The surface of prephenate dehydrogenase covered by this nanobody consisted of two helical stretches, one presenting leucines and the other acidic side chains beside a phenylalanine, together with the loops around them. All structures and binding changes here were computed, and none was measured.

Target: MNRQNTRKTRKTLGIIGFGAFGQLIGLHLHAYFELIAYDPSPIPADVAAEFGVSSGPLNVVSQSDIVVIASPVATFERVVTSIAAVCRPGAIIVDVGSVKTQPSEIMKRLLPDDVNIIATHPLFGPQSAKDGVRGLKIAICPIQGKLHSRFAAFLRKELGLEVIITTPDEHDRDAAIVQGLTHLIAKVLLSMEPLPSRMTTKSFDLLSEGISMVQNDAPEVFEAIEKANPYAEDVRRRFFNLAAKLNAELEE

Starting nanobody: QVQLQESGGGLVQAGGSLRLSCAASGRTSNIFSIGWFRQAPGKEREFVAAIFWPGGITNYADSVKGRFTISRDNAKNTVYLQMNSLKPEDTAVYYCAAADLSSDSPPPAYWGQGTQVTVSS

This is the structural model for those sequences.
Amino acid sequence: MNRQNTRKTRKTLGIIGFGAFGQLIGLHLHAYFELIAYDPSPIPADVAAEFGVSSGPLNVVSQSDIVVIASPVATFERVVTSIAAVCRPGAIIVDVGSVKTQPSEIMKRLLPDDVNIIATHPLFGPQSAKDGVRGLKIAICPIQGKLHSRFAAFLRKELGLEVIITTPDEHDRDAAIVQGLTHLIAKVLLSMEPLPSRMTTKSFDLLSEGISMVQNDAPEVFEAIEKANPYAEDVRRRFFNLAAKLNAELEE
Amino acid sequence: QVQLQESGGGLVQAGGSLRLSCAASGRTSNIFSIGWFRQAPGKEREFVAAIFWPGGITNYADSVKGRFTISRDNAKNTVYLQMNSLKPEDTAVYYCAAADLSSDSPPPAYWGQGTQVTVSS
């Protein structure tokens, strides 16, 4: 048997954005797809080869069978516009951002009717995935087309992911608490440095581990959670109002 | 930040073997991968082999597949490149490089200083 012959029929997968998360995508998907990546900061050919990907310009990457948008949130609409100009009928267009309402609306508005649109949020980053992705969670919001069930089946079977099918609005309501509140708490606690490192409880050690997982997020990811999630402001205000009330009660 | 130190280079006859080491120090908890790259005089740097922390996945350039083996010793924060059946074409300065988990764009690699491997015919 010759594995090279079976690879002649592999689908192409384009990665737009080759930062830490784009590299994680390359690492886990290069065995399944012919990968090509674009980043506005040029990817040296030997670094791309390390991850089993090739590099190319945005218009070439955007013509892949599957196109994954892993670029900064600030560039999202411009990237989707560029994809719309060249994408192929039947392509699967996927985003991986932390907010789903606005990106889903942008993709639905700008992309042709003849592509599949799947808005996703991997509920992990490179730090939490450092020992592999099996058993980690991904949210999927089907936006357009019928391929989301096959996409979910692939993620479950080949990557071992727990797939949560939801809507953009439901996702953003949950994410405002699950991620938004977590980042707020981490920012406040880090501002209380220095913190004890020797005389700690097990519960404090667990809290510190959670905080360290969010410390490596890109600033644009944090900004997307706190500024672009339509429910984040209400969650933030509620948290600080409850903290202020507790503080007032303790001073009595 | 991460510091990388290569060792194990030298002169060897064709058909021989060498084992390169890449020792990592500093803030190593965020290392995602260590890869080996090589550059011969007048040539562009090229990928050789890499090992990734997720699942211990390895990747090799076609030119070294079956002859080179990359491995990792977590207790020593060291990555090894076992090079067998060496050819004169393998003559180069070998660099190790680390990627870490902290960047939204292609991360800056931390690079070692390089170790010379010379394969005589």
């Amino acid at each position: 048997m010759n594995r090279q012959n079976t690879r002649k029929t592999r689908k192409t997968l384009g990665i737009i954005g080759f930062g830490a998360f784009g590299q994680l995508i390359g690492l886990h998907l290069h065995a399944y797809f012919e990968l090509i990546a674009y980043d506005p900061s040029p990817i040296p050919a030997d670094v791309a080869a390390e991850f089993g990907v090739s590099s190319g310009p945005l218009n070439v990457v955007s013509q892949s069978d599957i196109v994954v948008i892993a670029s900064p949130v600030a560039t999202f609409e411009r990237v989707v516009t560029s994809i719309a100009a060249v994408c192929r009928p039947g392509a699967i267009i996927v985003d991986v951002g932390s907010v789903k309402t606005q990106p889903s609306e942008i993709m639905k508005r700008l992309l042709p009717d003849d592509v599949n649109i799947i808005a996703t949020h991997p509920l992990f980053g490179p730090q939490s995935a450092k020992d592999g992705v099996r058993g980690l969670k991904i949210a999927i919001c089907p936006i357009q087309g019928k391929l989301h069930s096959r996409f979910a089946a692939f993620l479950r079977k080949e990557l071992g992911l727990e797939v949560i099918i939801t809507t953009p609005d439901e996702h953003d309501r949950d994410a405002a608490i699950v991620q938004g509140l977590t980042h707020l708490i981490a920012k406040v606690l880090l501002s209380m440095e220095p913190l004890p490192s020797r005389m700690t409880t097990k519960s404090f050690d667990l809290l510190s581990e959670g905080i360290s997982m969010v410390q490596n997020d890109a600033p644009e990811v944090f900004e997307a959670i706190e500024k672009a999630n339509p429910y984040a402001e209400d969650v933030r205000r509620r948290f600080f109002n409850l903290a202020a009330k507790l503080n007032a009660e303790l001073e009595e | 930040q991460v510091q990388l130190q290569e060792s194990g280079g030298g002169l060897v006859q064709a058909g021989g073997s060498l084992r390169l080491s890449c020792a990592a120090s500093g803030r190593t908890s965020n290392i995602f991968s260590i890869g080996w790259f090589r550059q011969a005089p007048g040539k562009e740097r090229e990928f050789v082999a890499a090992i990734f922390w997720p699942g211990g996945i390895t990747n090799y350039a076609d030119s070294v597949k079956g002859r080179f083996t990359i491995s990792r010793d977590n207790a020593k924060n060291t990555v090894y490149l076992q090079m067998n059946s060496l050819k004169p074409e393998d003559t180069a300065v070998y660099y190790c490089a680390a990627a870490d988990l902290s960047s939204d764009s292609p991360p800056p690699a931390y690079w070692g200083q390089g170790t010379q491997v010379t394969v005589s015919s």

Numbering is sequential along each chain, with no antibody scheme. Initially, binder F32 and F52 lay against target L27 and F51, the framework met target D46, A49 and E50, and CDR3 stretched between target P126 and I43. Each step mutated the parent, the best design up to that point.

## Step 1: L101I

With L101I, predicted binding stayed about level with the parent's. Both isomers rested on target loop residues P126 and Q127 from this CDR3 position. Binder N30 gained a hydrogen bond to target N216, while binder S33 lost one to target E50. The mutation was not kept.

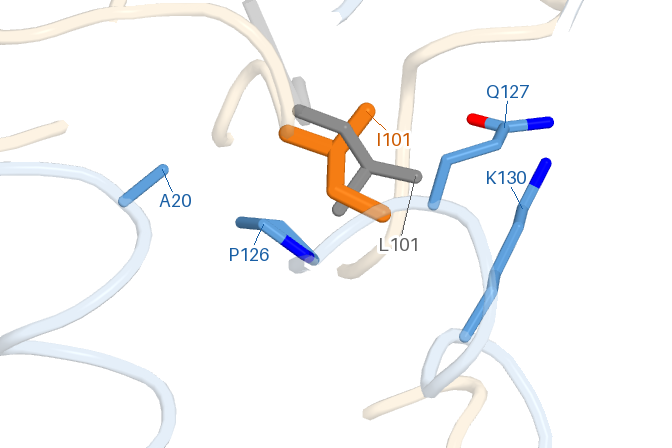
L101I beside target P126 and Q127, with the old side chain gray, the new one orange and target residues blue. Throughout, dashed lines are the polar contacts of just the one model drawn; only those that persist from model to model count as bonds in the text.

## Step 2: F32H, F52S, S102T, S105H

Under F32H, F52S, S102T and S105H, predicted affinity fell sharply, and the nanobody could not be placed reliably. Replacing both phenylalanines with polar residues probably stripped the hydrophobic cover from target L27 and F51, though no mutation was isolated.

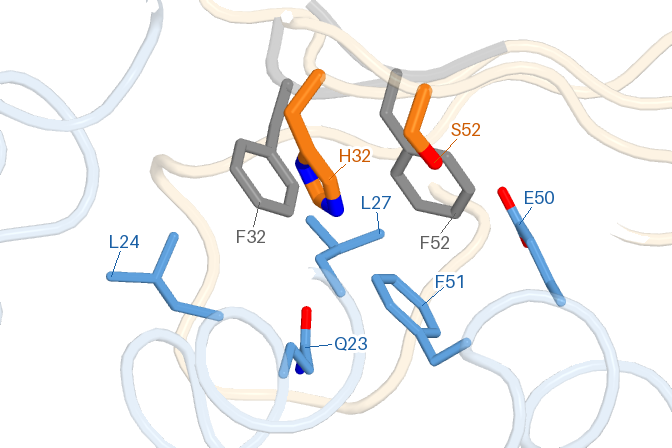
F32H and F52S with target L24, L27, E50 and F51.

## Step 3: F52I, I57V, S102Y, S105G

In the F52I, I57V, S102Y, S105G variant, the modelled interaction was greatly weakened. Binder I52 still touched target L27 but no longer reached E50 or F51, suggesting that the ring had bridged the two helices. New contacts, from binder V57 to target H28 and binder Y102 to target N216 and D217, did not compensate.

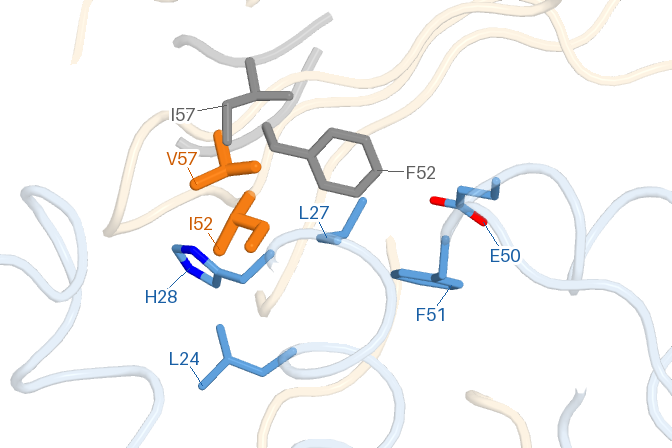
F52I and I57V with target L27, H28, E50 and F51.

## Step 4: I34L, A50L, S105A, P107A

Given I34L, A50L, S105A and P107A, affinity was expected to drop steeply, and no dependable pose emerged. Binder A50 already sat against target E50, so leucine may have crowded it. Losing binder P107, which lay on target Q23, may also have loosened CDR3.

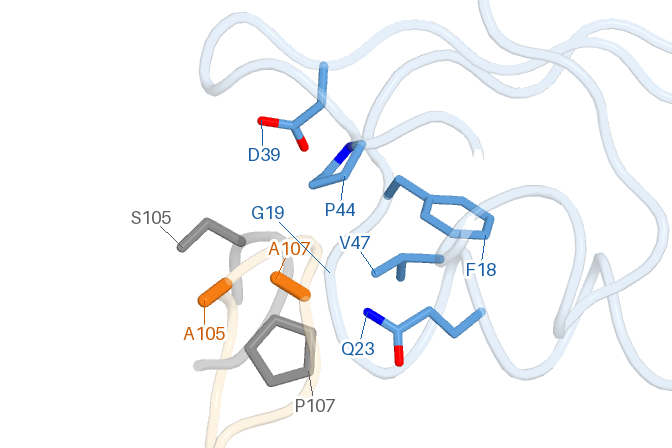
P107A and S105A laid onto the parent's pose, near target F18, G19 and Q23.

## Step 5: W53D

With W53D alone, predicted binding deteriorated badly, leaving no convincing pose. This CDR2 tryptophan had only grazed target K130, so its contacts do not explain the loss. It may have supported the shape of its own loop.

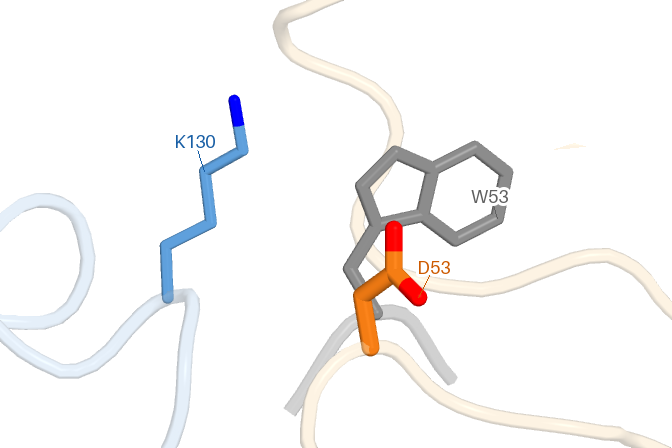
W53D beside target K130.

## Step 6: L101E

Under L101E, computed affinity moved downward. Glutamate kept the contact with target P126 but lost Q127, and binder P54 left target K130, although binder G55 gained a backbone hydrogen bond there. Since isoleucine had been tolerated, this site seemed to prefer a nonpolar side chain.

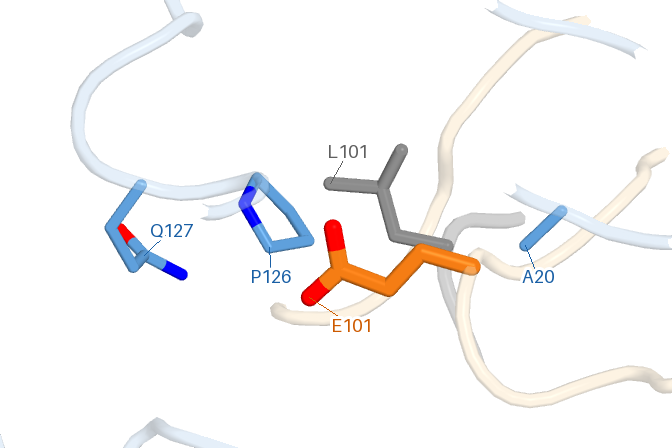
L101E with target A20, P126 and Q127.

## Step 7: A99R

In the A99R variant, the predicted interaction was strengthened. Alanine had made no lasting contact, whereas arginine reached from CDR3 to form a salt bridge with target E50 and lie against F51. Its length and charge plausibly suited an acid beside an aromatic ring, outweighing the contacts that binder F32, S33 and A50 lost with that pair. This became the parent.

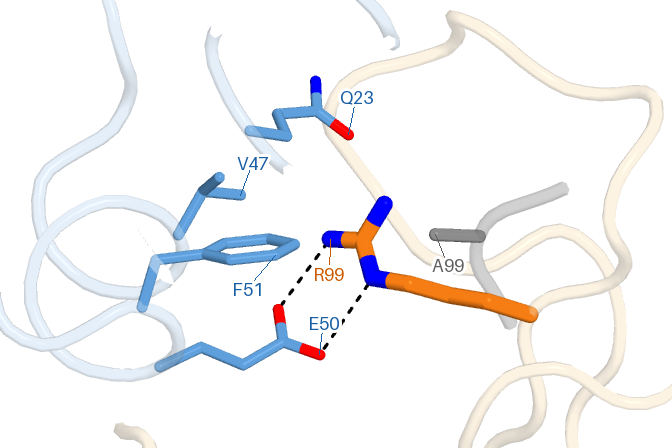
A99R with target Q23, E50 and F51.

## Step 8: L101I

With L101I added to the R99 parent, affinity was expected to stay put. Isoleucine held target P126 and Q127 while giving up K130, apparently at little cost. The parent kept its leucine.

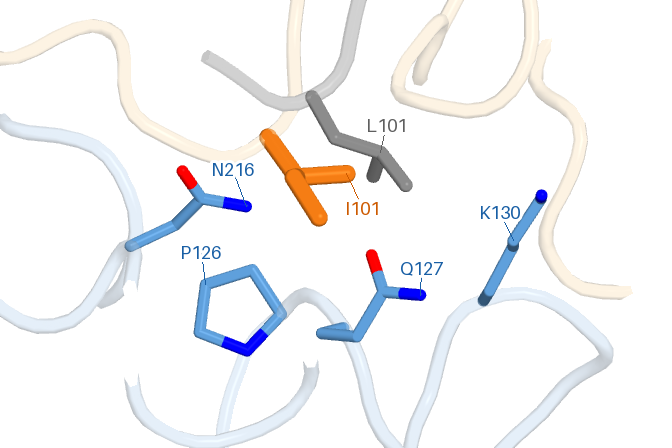
L101I with target P126, Q127 and K130.

## Step 9: F52Y, P54Q, N59T, R99N

After F52Y, P54Q, N59T and R99N, predicted binding was far poorer than the parent's, with no trustworthy pose. Short, neutral asparagine could not reproduce the salt bridge to target E50, but the three CDR2 changes, at positions contacting target L27 or E50, may also have contributed.

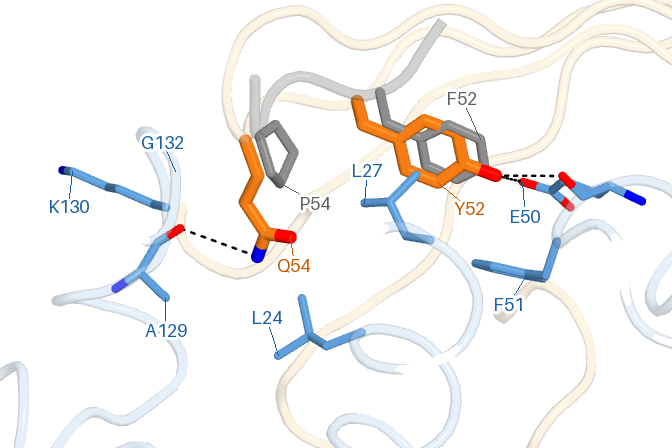
P54Q and F52Y with target L27, E50, F51 and K130.

## Step 10: D104S

Under D104S, modelled affinity hardly moved. Serine stayed against target A20 without the aspartate's hydrogen bond to its backbone, so that bond appeared dispensable. The parent was unchanged.

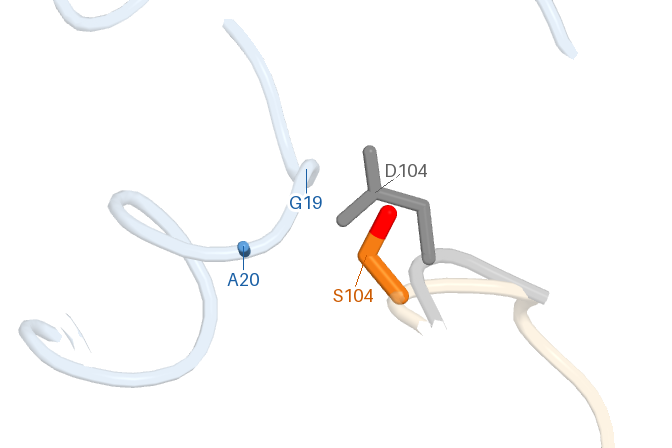
D104S beside target G19 and A20.

## Step 11: F52L, G55V, I57F, D104N

In the F52L, G55V, I57F, D104N variant, the computed interaction was much weakened. Like isoleucine earlier, leucine at binder position 52 retained target L27 but lost E50 and F51. Binder F57 and P54 also came off target L27, and binder N104 off target A20. Despite gains such as binder V55 meeting target D131, the thinner CDR2 packing on the helices was a likely cause.

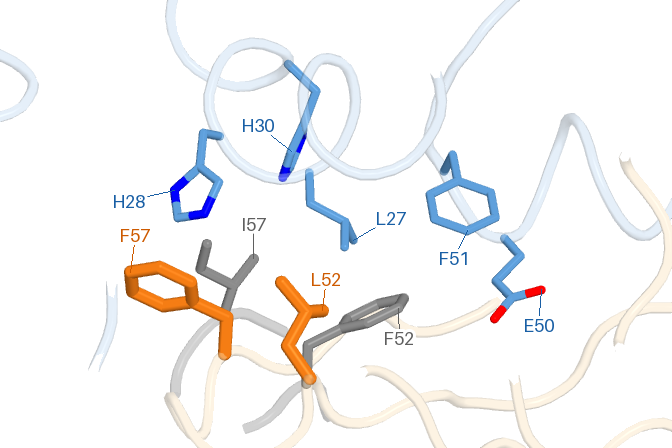
F52L and I57F with target L27, H28, E50 and F51.

## Step 12: N30S, S33G, L101I, D104S

Given N30S, S33G, L101I and D104S, affinity was predicted to increase. The new residues themselves touched little: I101 rested on target P126, S30 and S104 made glancing contacts, and G33 made no stable one. Elsewhere, binder R99 gained a hydrogen bond to target Q23, binder A50 returned to target E50, and binder F32 traded target L27 for A20. Binder P54 lost target L27 and K130.

L101I and D104S had each been neutral alone, so the gain may have come from the smaller CDR1 residues letting their neighbours settle, or from the combination. All four were carried into the new parent.

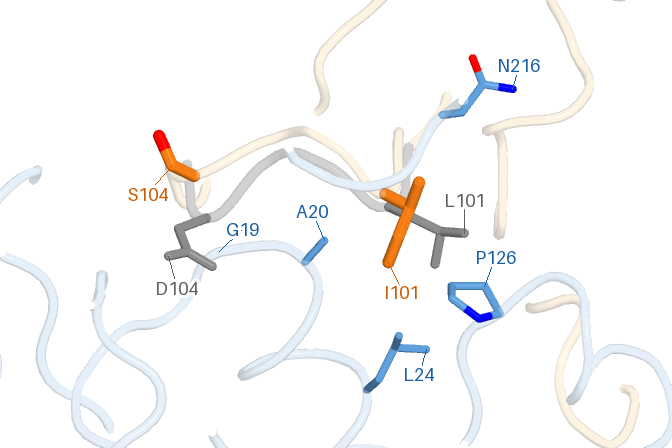
L101I and D104S near target G19, A20 and P126, with the old binder laid onto the new pose.

## Step 13: F32Y, N59D, R99Y, P106H

With F32Y, N59D, R99Y and P106H, predicted binding deteriorated severely, and the pose became uncertain. Tyrosine could not supply the arginine's salt bridge, and N59D put an acid where the binder had bonded to the backbone of target E50. Either could have hurt, as could disturbing the packing of binder F32 and P106.

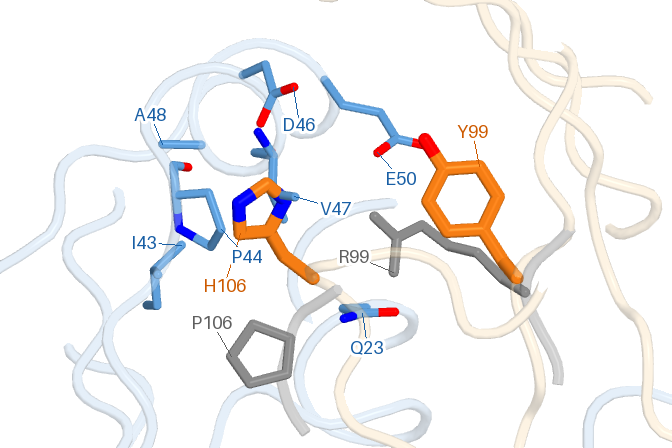
P106H and R99Y laid onto the parent's pose, near target Q23, I43 and E50.

## Step 14: F32V, S102L, S104Y, P108L

Under F32V, S102L, S104Y and P108L, computed affinity moved far downward. Valine lost the ring's contacts with target A20, L24 and P126, and the pose shifted. Hydrogen bonds from binder R99 to target Q23 and binder S103 to target A20 disappeared. Losing the ring was a plausible cause, though the bulkier CDR3 residues could also have displaced the binder.

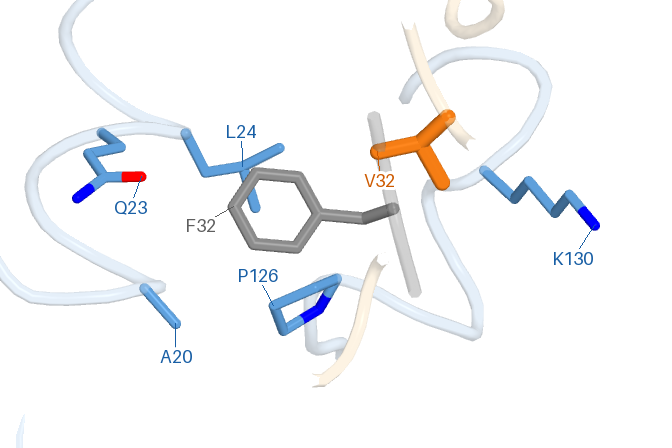
F32V with target A20, L24, P126 and K130.

## Step 15: S29E, I101L, S104G, P106S

In the S29E, I101L, S104G, P106S variant, the modelled interaction was weakened. Binder P106 had nestled against target F18, D39 and I43, whereas serine merely brushed V47. Binder E29 exchanged hydrogen bonds to target Q127 and N216 for one to K130, while binder L101 kept target P126. Removing a proline and adding a glycine may also have made CDR3 too flexible. The parent was retained.

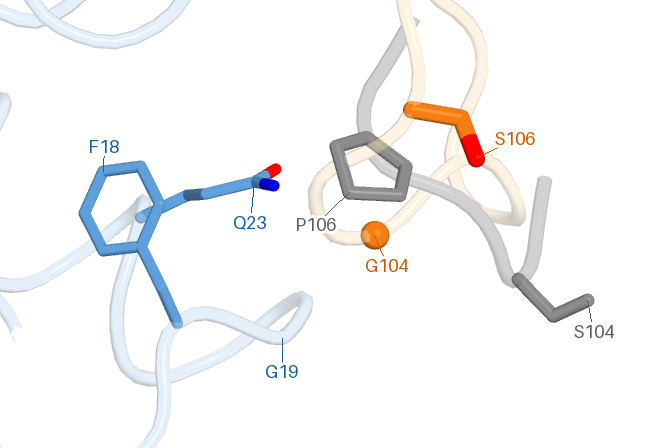
P106S and S104G near target F18, G19 and Q23, with the old binder laid onto the new pose.

## The final design

The best design came from step 12 and carried N30S, S33G, A99R, L101I and D104S. It was predicted to bind far better than the start, with a confidently modelled interface.

Final nanobody: QVQLQESGGGLVQAGGSLRLSCAASGRTSSIFGIGWFRQAPGKEREFVAAIFWPGGITNYADSVKGRFTISRDNAKNTVYLQMNSLKPEDTAVYYCAARDISSSSPPPAYWGQGTQVTVSS

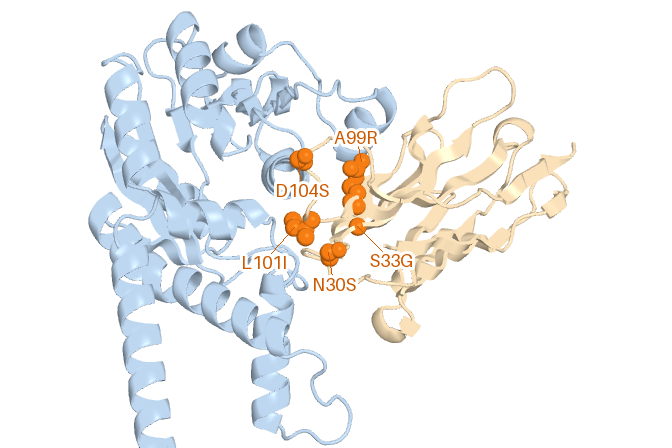
The final complex, with the target pale blue, the binder pale orange and side chains differing from the start as orange spheres.

## What this target wants

The predictions favored a long, positive side chain at binder position 99, where arginine engaged target E50, F51 and Q23. Around it, they favored phenylalanine at 52 to span target L27 and F51, phenylalanine at 32 against target A20, L24 and P126, and proline at 106 against target F18, D39 and I43, although these three were only ever changed in groups. Binder F37, R45 and F47 covered target D46 but were never varied.

Binder position 101 accepted leucine or isoleucine, position 104 accepted aspartate or serine, and small residues suited 30 and 33 in the final combination. The predictions argued against acids at binder positions 53 and 101 and, less directly, against shrinking the two phenylalanines, enlarging A50, or replacing R99 or P106.